The target is the C-terminal domain of a Spo0A-type sporulation initiation factor from Bacillota.

Target sequence: MQTMELNRTDDPGLMEYVTEFMLDMGVPAHLKGYHYLRTAILMAGKDMEVVGSVTKLLYPEIAKLFKTTEQKVERAIRNAIEVSWVRGNADTFEDLFGYSFLTGNTRPTNSEYIAQIADRIRLEMA

The starting design is a 64-residue minibinder with two helices joined by a loop: SRTLNRIINTLKVIKYFENATEELAASGGDEDDIDDLREAIDFLTIALDRYIELYKKYLAELAQ

Structure prediction before any mutation:
Amino acid sequence: MQTMELNRTDDPGLMEYVTEFMLDMGVPAHLKGYHYLRTAILMAGKDMEVVGSVTKLLYPEIAKLFKTTEQKVERAIRNAIEVSWVRGNADTFEDLFGYSFLTGNTRPTNSEYIAQIADRIRLEMA
Amino acid sequence: SRTLNRIINTLKVIKYFENATEELAASGGDEDDIDDLREAIDFLTIALDRYIELYKKYLAELAQ
Repeated sequence: MQTMELNRTDDPGLMEYVTEFMLDMGVPAHLKGYHYLRTAILMAGKDMEVVGSVTKLLYPEIAKLFKTTEQKVERAIRNAIEVSWVRGNADTFEDLFGYSFLTGNTRPTNSEYIAQIADRIRLEMA
Repeated sequence: SRTLNRIINTLKVIKYFENATEELAASGGDEDDIDDLREAIDFLTIALDRYIELYKKYLAELAQ
């Protein structure tokens, strides 16, 4: 019987942590992309390989879970990140992305955004 | 000023989403996607109003 693996994607504490992080990053919970993005971050926290191929691994699984298409998942995540980029806590963004946020020129790609948050979560869990 | 930059960037994103909404509606796009864009615009409009209020307070303090 295993137990403590309740575990990575189903851990209530992990879900709460990711949720608080996303709110601090300025992602509105009413957007479809919020839910897709949260799921993406949880999946990447469990298995970072999915960030290396978001189109082959991440988006298809999210599209299945939410009964939608990969293209709609990608677009909704991109839109949520766009809102996050203009609204998020500046100190948090600087901590994750460094000077890129301060220069304001280049929004991270979906995979870069997801990877940075997932990596931070994995370090916090270690 | 950071607040002024947030106002400018929020306006740019609102315009981007407004244009995307119009194009999607004109092409017969999915209503759920259109509604999602409209909700994003509503959220950004509320945020913009808050940033404008903060900026007005800053300017009023300088005028004293």

The site on the target includes a loop bearing P28, H30 and L31, with K32 just beyond it, and a helical stretch from K72 to E94 that mixes charged side chains with the nonpolar V83 and V86. All structures and outcomes here are computational predictions, not experimental measurements. Mutations are always in the binder, and each step is built on and compared with the best design so far, called the current lead.

Step 1 changes E to L at position 39, in helix 2, and the variant ranks far better. The glutamate only grazes target H30 and L31, whereas leucine packs against both, probably because a nonpolar side chain suits that patch better than a charge. Binder T10 and L44 also pick up target V86. This variant becomes the current lead.

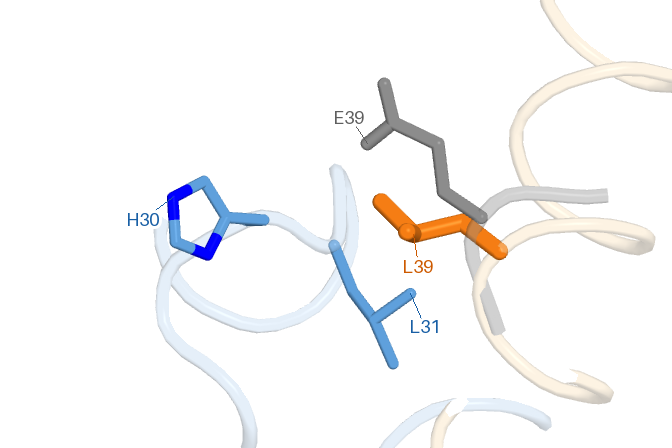
E to L at position 39 beside target H30 and L31, with the old side chain in gray, the new one in orange and target residues in blue. Dashes in these pictures mark polar contacts in a single prediction; the text goes by what most predictions agree on, which may be fewer bonds.

Step 2 pairs V to Y at position 13, in helix 1, with D to E at position 36, in helix 2. It underperforms badly in silico. Position 13 still packs on target E82 and V86, and position 36 still lies against target L31 and K32, hydrogen bonding to the K32 backbone. Both side chains are larger, but the contacts do not explain the drop.

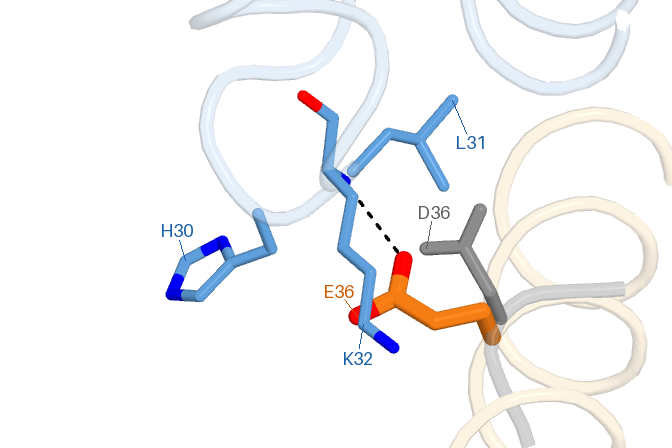
D to E at position 36, with target H30, L31 and K32.

Step 3, V to H at position 13 with L to I at position 24, ranks far worse. No reliable pose emerges, so the new contacts are unknown. Binder V13 rests on target E82 and V86 while L24 has no stable partner, which makes the polar histidine the likelier cause, though it is not tested alone.

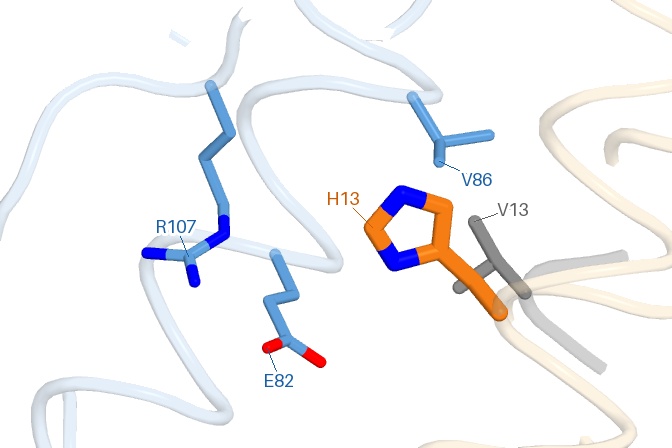
V to H at position 13, with target E82, V86 and R107.

Step 4 combines V to I at position 13, D to E at position 32 and D to Y at position 36, and it too ranks far worse. The binder cannot be placed with confidence. Its D32 only brushes target K32, but V13 and D36 are both well seated, and enlarging them may crowd the interface.

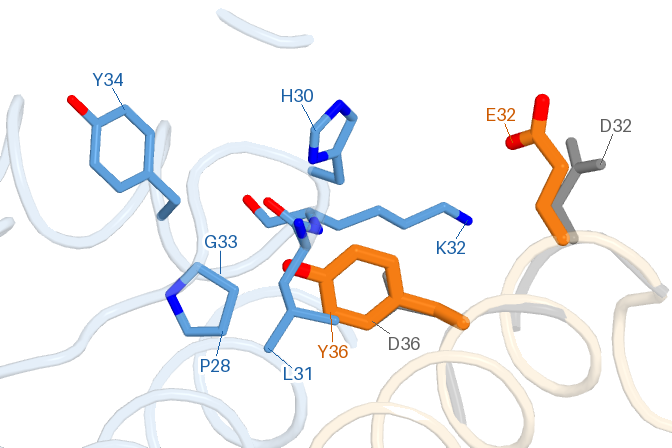
D to Y at position 36 and D to E at position 32, laid onto the earlier pose near target L31, K32 and G33.

Step 5 tries L to I at position 39 and ranks about level with the current lead. Isoleucine keeps target L31 and gives up H30, suggesting that L31 is the more important partner. Leucine stays.

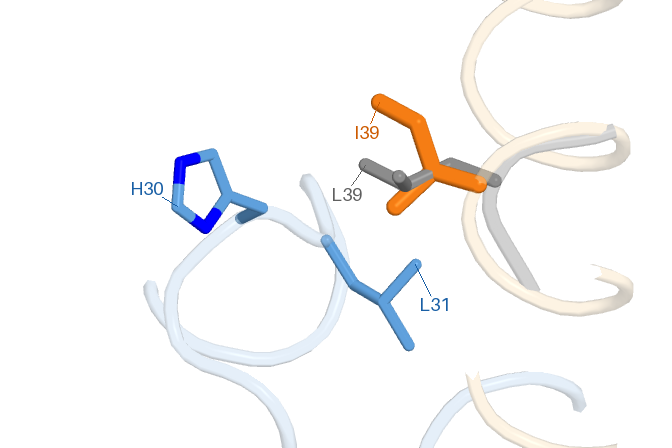
L to I at position 39, with target H30 and L31.

Step 6 brings A to Q at position 20, D to E at position 30 and L to V at position 44. Together they outperform the current lead in silico. Q20, in helix 1, reaches just to target R78, where alanine had no steady contact. E30, in the loop, preserves the salt bridge to target K72, and V44, in helix 2, holds target V83 but not V86 in this model. Binder Y16, F17 and D32 gain contacts with target R78, V83 and K32, respectively. No single mutation can take the credit, and all three are carried forward.

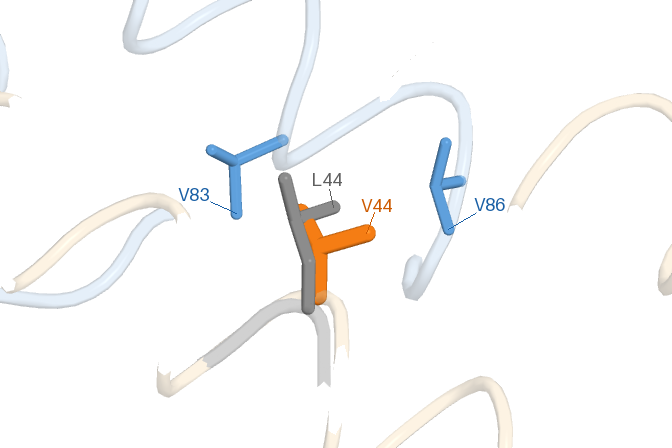
L to V at position 44, with target V83 and V86.

Step 7, N to H at position 5, leaves the ranking essentially unchanged. This helix 1 position goes from no steady contact to a faint one with target N105, and the mutation is not kept.

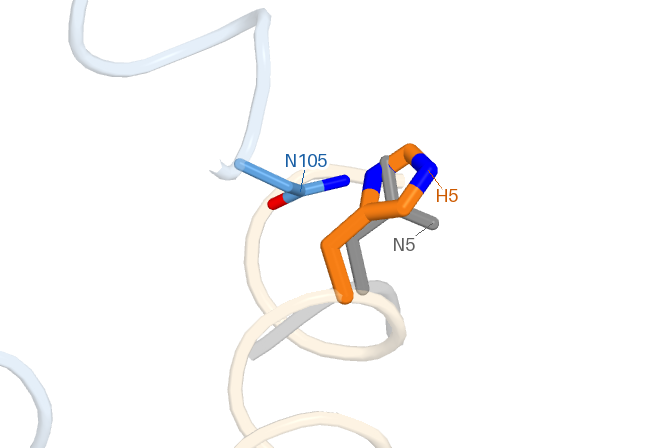
N to H at position 5, with target N105.

With V to N at position 13 and D to L at position 36, step 8 ranks far worse. There is no dependable pose. Asparagine puts a polar group where valine meets target V86, and leucine lacks the carboxylate that sits by target K32. Either could be responsible.

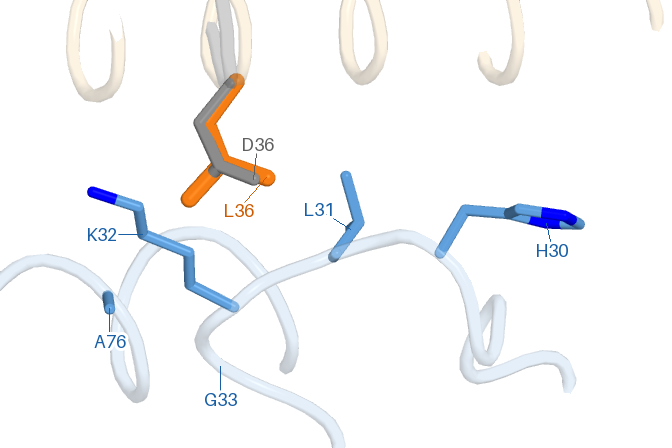
D to L at position 36, laid onto the earlier pose near target H30, L31 and K32.

Step 9 makes T to A at position 10 and L to I at position 39, and the pair ranks better. Alanine, in helix 1, touches target V86 more lightly than threonine, and I39 again keeps only target L31. Binder Y16 loses its hydrogen bond to target R78, but binder R2 now packs on target A90 and forms salt bridges with D91 and E94. Since isoleucine alone was neutral in an earlier lead, the alanine may be what helps, perhaps by letting helix 1 settle differently. Both mutations enter the current lead.

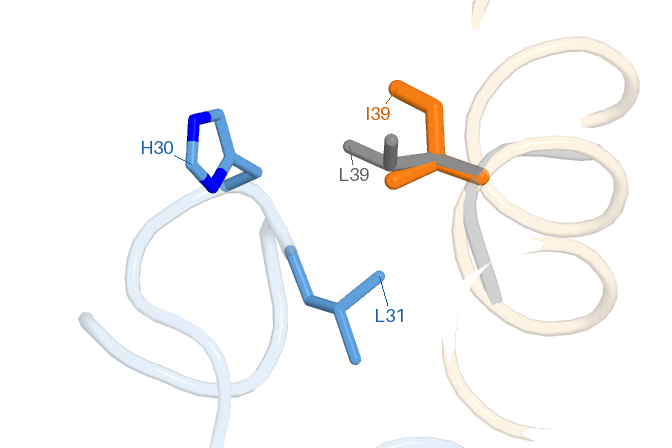
L to I at position 39, shown against target H30 and L31.

Step 10, R to L at position 2 with V to Q at position 44, underperforms by a wide margin in silico. Leucine cannot pair with target D91 and E94, and only skims A90 and L102. V44 reaches both target V83 and V86 in the current lead, whereas the polar glutamine keeps just V83. Binder V13 also loses target V86, so both charge pairing and nonpolar packing suffer.

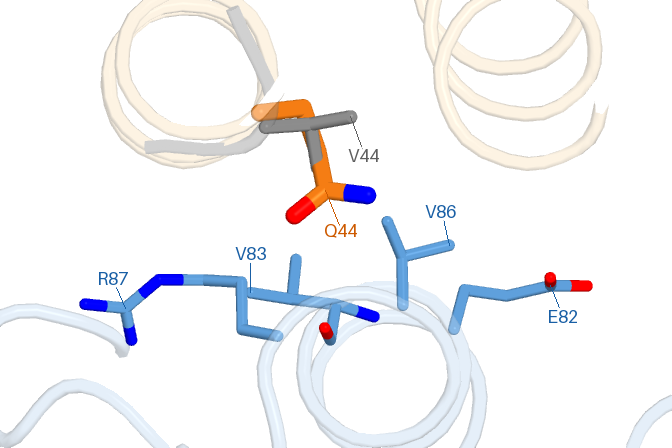
V to Q at position 44, with target E82, V83, V86 and R87.

Step 11 changes Q to A at position 20, L to E at position 24 and E to G at position 30, and ranks far worse. Alanine drops the hydrogen bond that Q20 makes to target N79 in the current lead, and glycine removes the salt bridge to target K72. Position 24 stays marginal to target R75. A more flexible loop or the loss of a leucine from the binder's fold might contribute, but the effects cannot be separated.

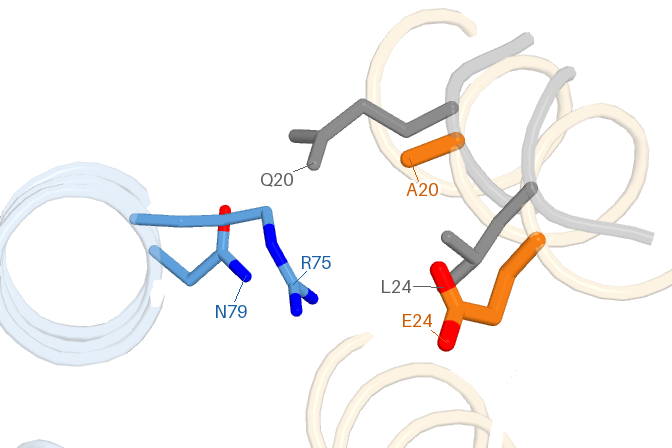
Q to A at position 20 and L to E at position 24, with target R75 and N79.

Step 12 combines N to Q at position 5, Q to K at position 20 and F to A at position 43, with no real change in rank. Lysine loses target N79, and alanine gives up most of the packing that F43, in helix 2, makes on target P28, H30 and R87. New contacts may compensate: binder Q5 meets target T103, while binder R6 and N9 hydrogen bond to the backbones of target W85 and L102. The current lead stands.

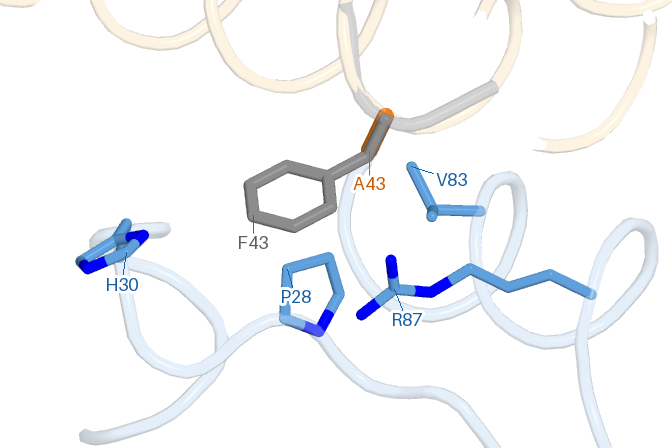
F to A at position 43, with target P28, H30, V83 and R87.

Step 13, Q to A at position 20 with F to L at position 43, also ranks about the same and is not adopted. Leucine keeps target P28 and trades H30 and R87 for V83. The hydrogen bond to target N79 again seems dispensable, so its loss alone is unlikely to explain step 11.

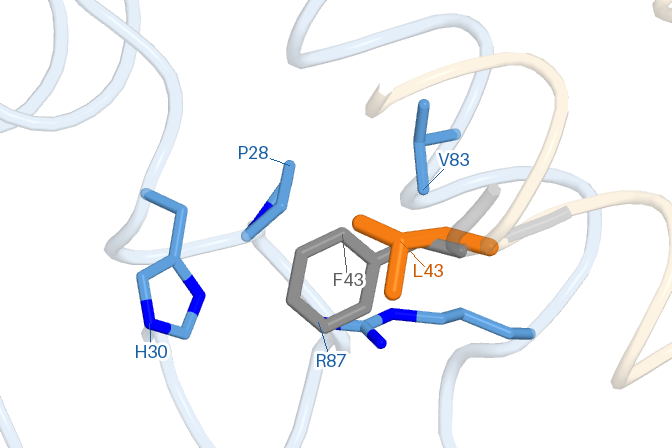
F to L at position 43, with target P28, H30, V83 and R87.

Step 14 introduces A to D at position 10, F to V at position 43 and A to E at position 47. The result ranks far worse. V43 retains target P28 and R87, and E47, in helix 2, packs on R87 without a salt bridge. D10 places a charge beside nonpolar target V86, and binder R2 loses target A90, D91 and E94. Given the tolerance at position 43, the new acids are the likelier cause.

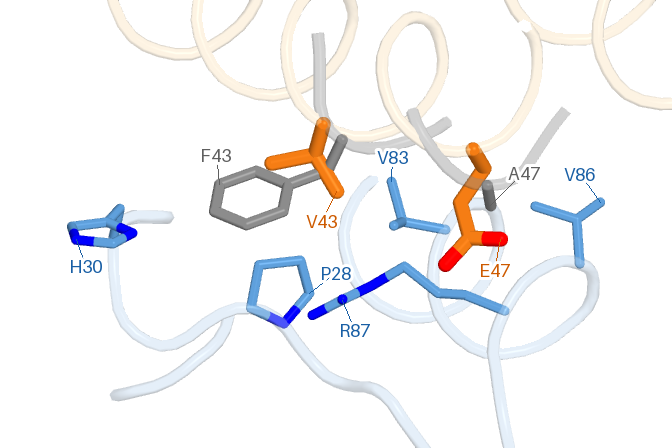
F to V at position 43 and A to E at position 47, with target P28, H30, V86 and R87.

In step 15, R to K at position 2, L to Q at position 24 and D to S at position 36 heavily underperform in silico. Lysine keeps the positive charge, yet leaves target D91 and E94 to lie on L102. Arginine's longer, forked side chain may bridge the two acids more readily. Serine loses the hydrogen bond to the target K32 backbone and most of the packing there, while position 24 still only grazes target R75.

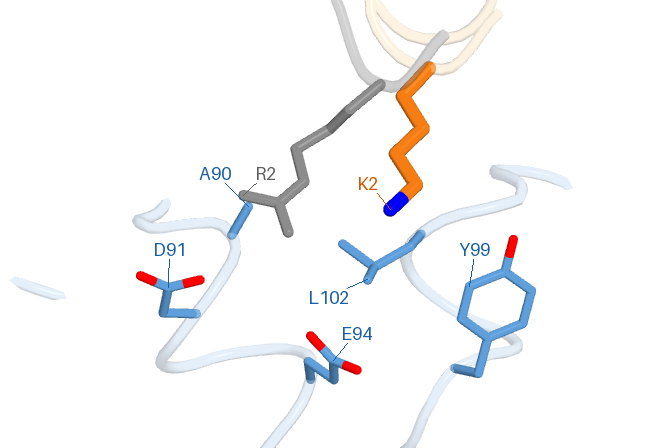
R to K at position 2, with target A90, D91, E94 and L102.

Step 16 makes R to F at position 6 and F to W at position 17, both in helix 1, and ranks far worse. F6 packs on target W85, V86, F101 and G104, but cannot supply arginine's hydrogen bonds to the backbone of V86 and G88. W17 keeps target N79, E82 and V83 and adds a hydrogen bond to N79. Binder R2 loses its salt bridges, so the added packing apparently fails to repay the lost polar contacts.

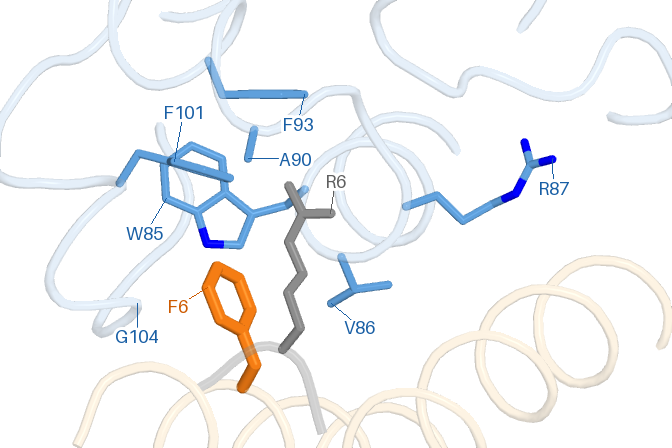
R to F at position 6, with target W85, V86, F101 and G104.

For step 17, D to V at position 33 and F to Y at position 43, the ranking holds roughly steady. Valine, in helix 2, gives up salt bridges to target K32 and K72, but binder D32 picks up K72, which may cushion the loss. Tyrosine keeps target P28 and R87 and hydrogen bonds to H30. Neither mutation is kept.

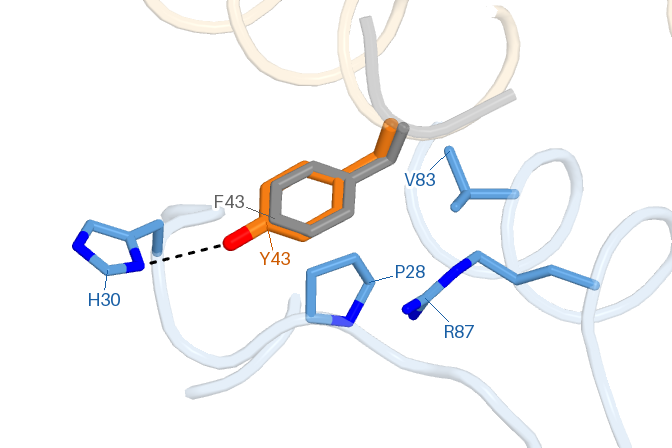
F to Y at position 43, with target P28, H30, V83 and R87.

Step 18 applies N to H at position 5 to the current lead and ranks neither better nor worse. The histidine now just brushes target L102, consistent with a position at the edge of the interface. Asparagine stays.

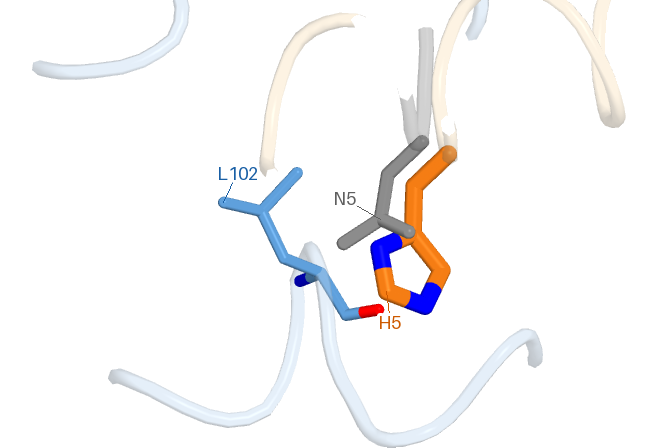
N to H at position 5, with target L102.

Step 19, K to V at position 12 with E to V at position 30, ranks on a par with the current lead. V12, in helix 1, makes a slight contact with target R107 where lysine had no steady one. V30 loses the salt bridge to target K72, which appears to cost little, perhaps because binder D33 also pairs with that lysine.

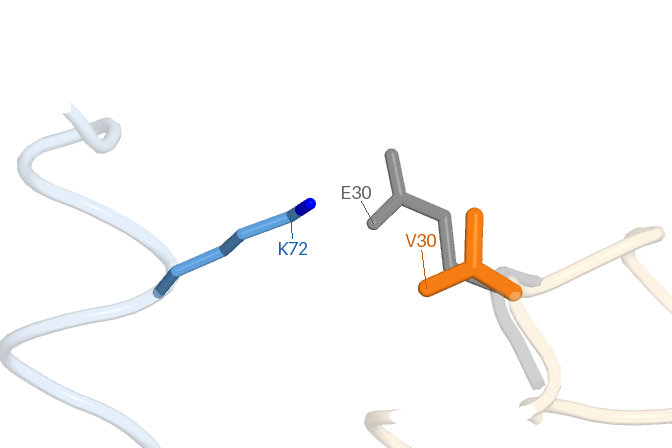
E to V at position 30, with target K72.

The best design overall is the lead from step 9, which ranks far better than the start and has a confidently predicted interface. It carries T to A at position 10, A to Q at position 20, D to E at position 30, E to I at position 39 and L to V at position 44.

Final sequence: SRTLNRIINALKVIKYFENQTEELAASGGEEDDIDDLRIAIDFVTIALDRYIELYKKYLAELAQ

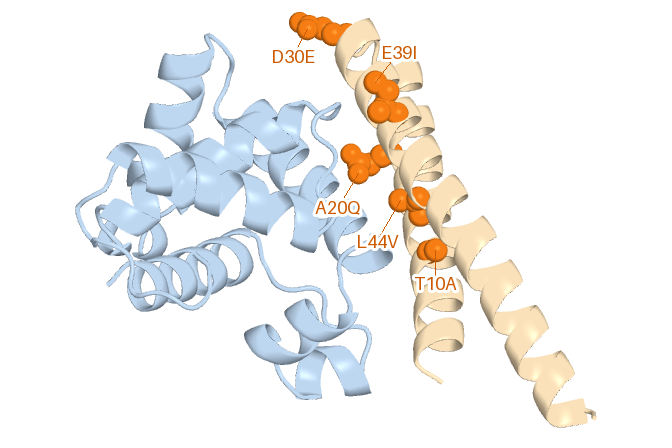
The whole final complex, with the target in pale blue, the binder in pale orange and the side chains that differ from the start as orange spheres.

Against this target, the predictions most clearly favor leucine or isoleucine over glutamate at binder position 39, packed on target L31. They also favor nonpolar cover for target V83 and V86 from binder V13, F17 and V44, with a small, uncharged residue at position 10. The favored polar anchors are binder R2 for target D91 and E94, binder R6 for the backbone around target V86 and G88, and binder D36 at the target K32 backbone.

Every variant that replaces binder V13, L24 or D36 ranks far worse, although each carries other mutations too. The predictions therefore favor leaving these alone, keeping both arginines, and avoiding new acids or polar groups beside target V86. There is more freedom at binder positions 5, 12, 20 and 43, and binder E30 or D33 can each give way to valine in the combinations tried.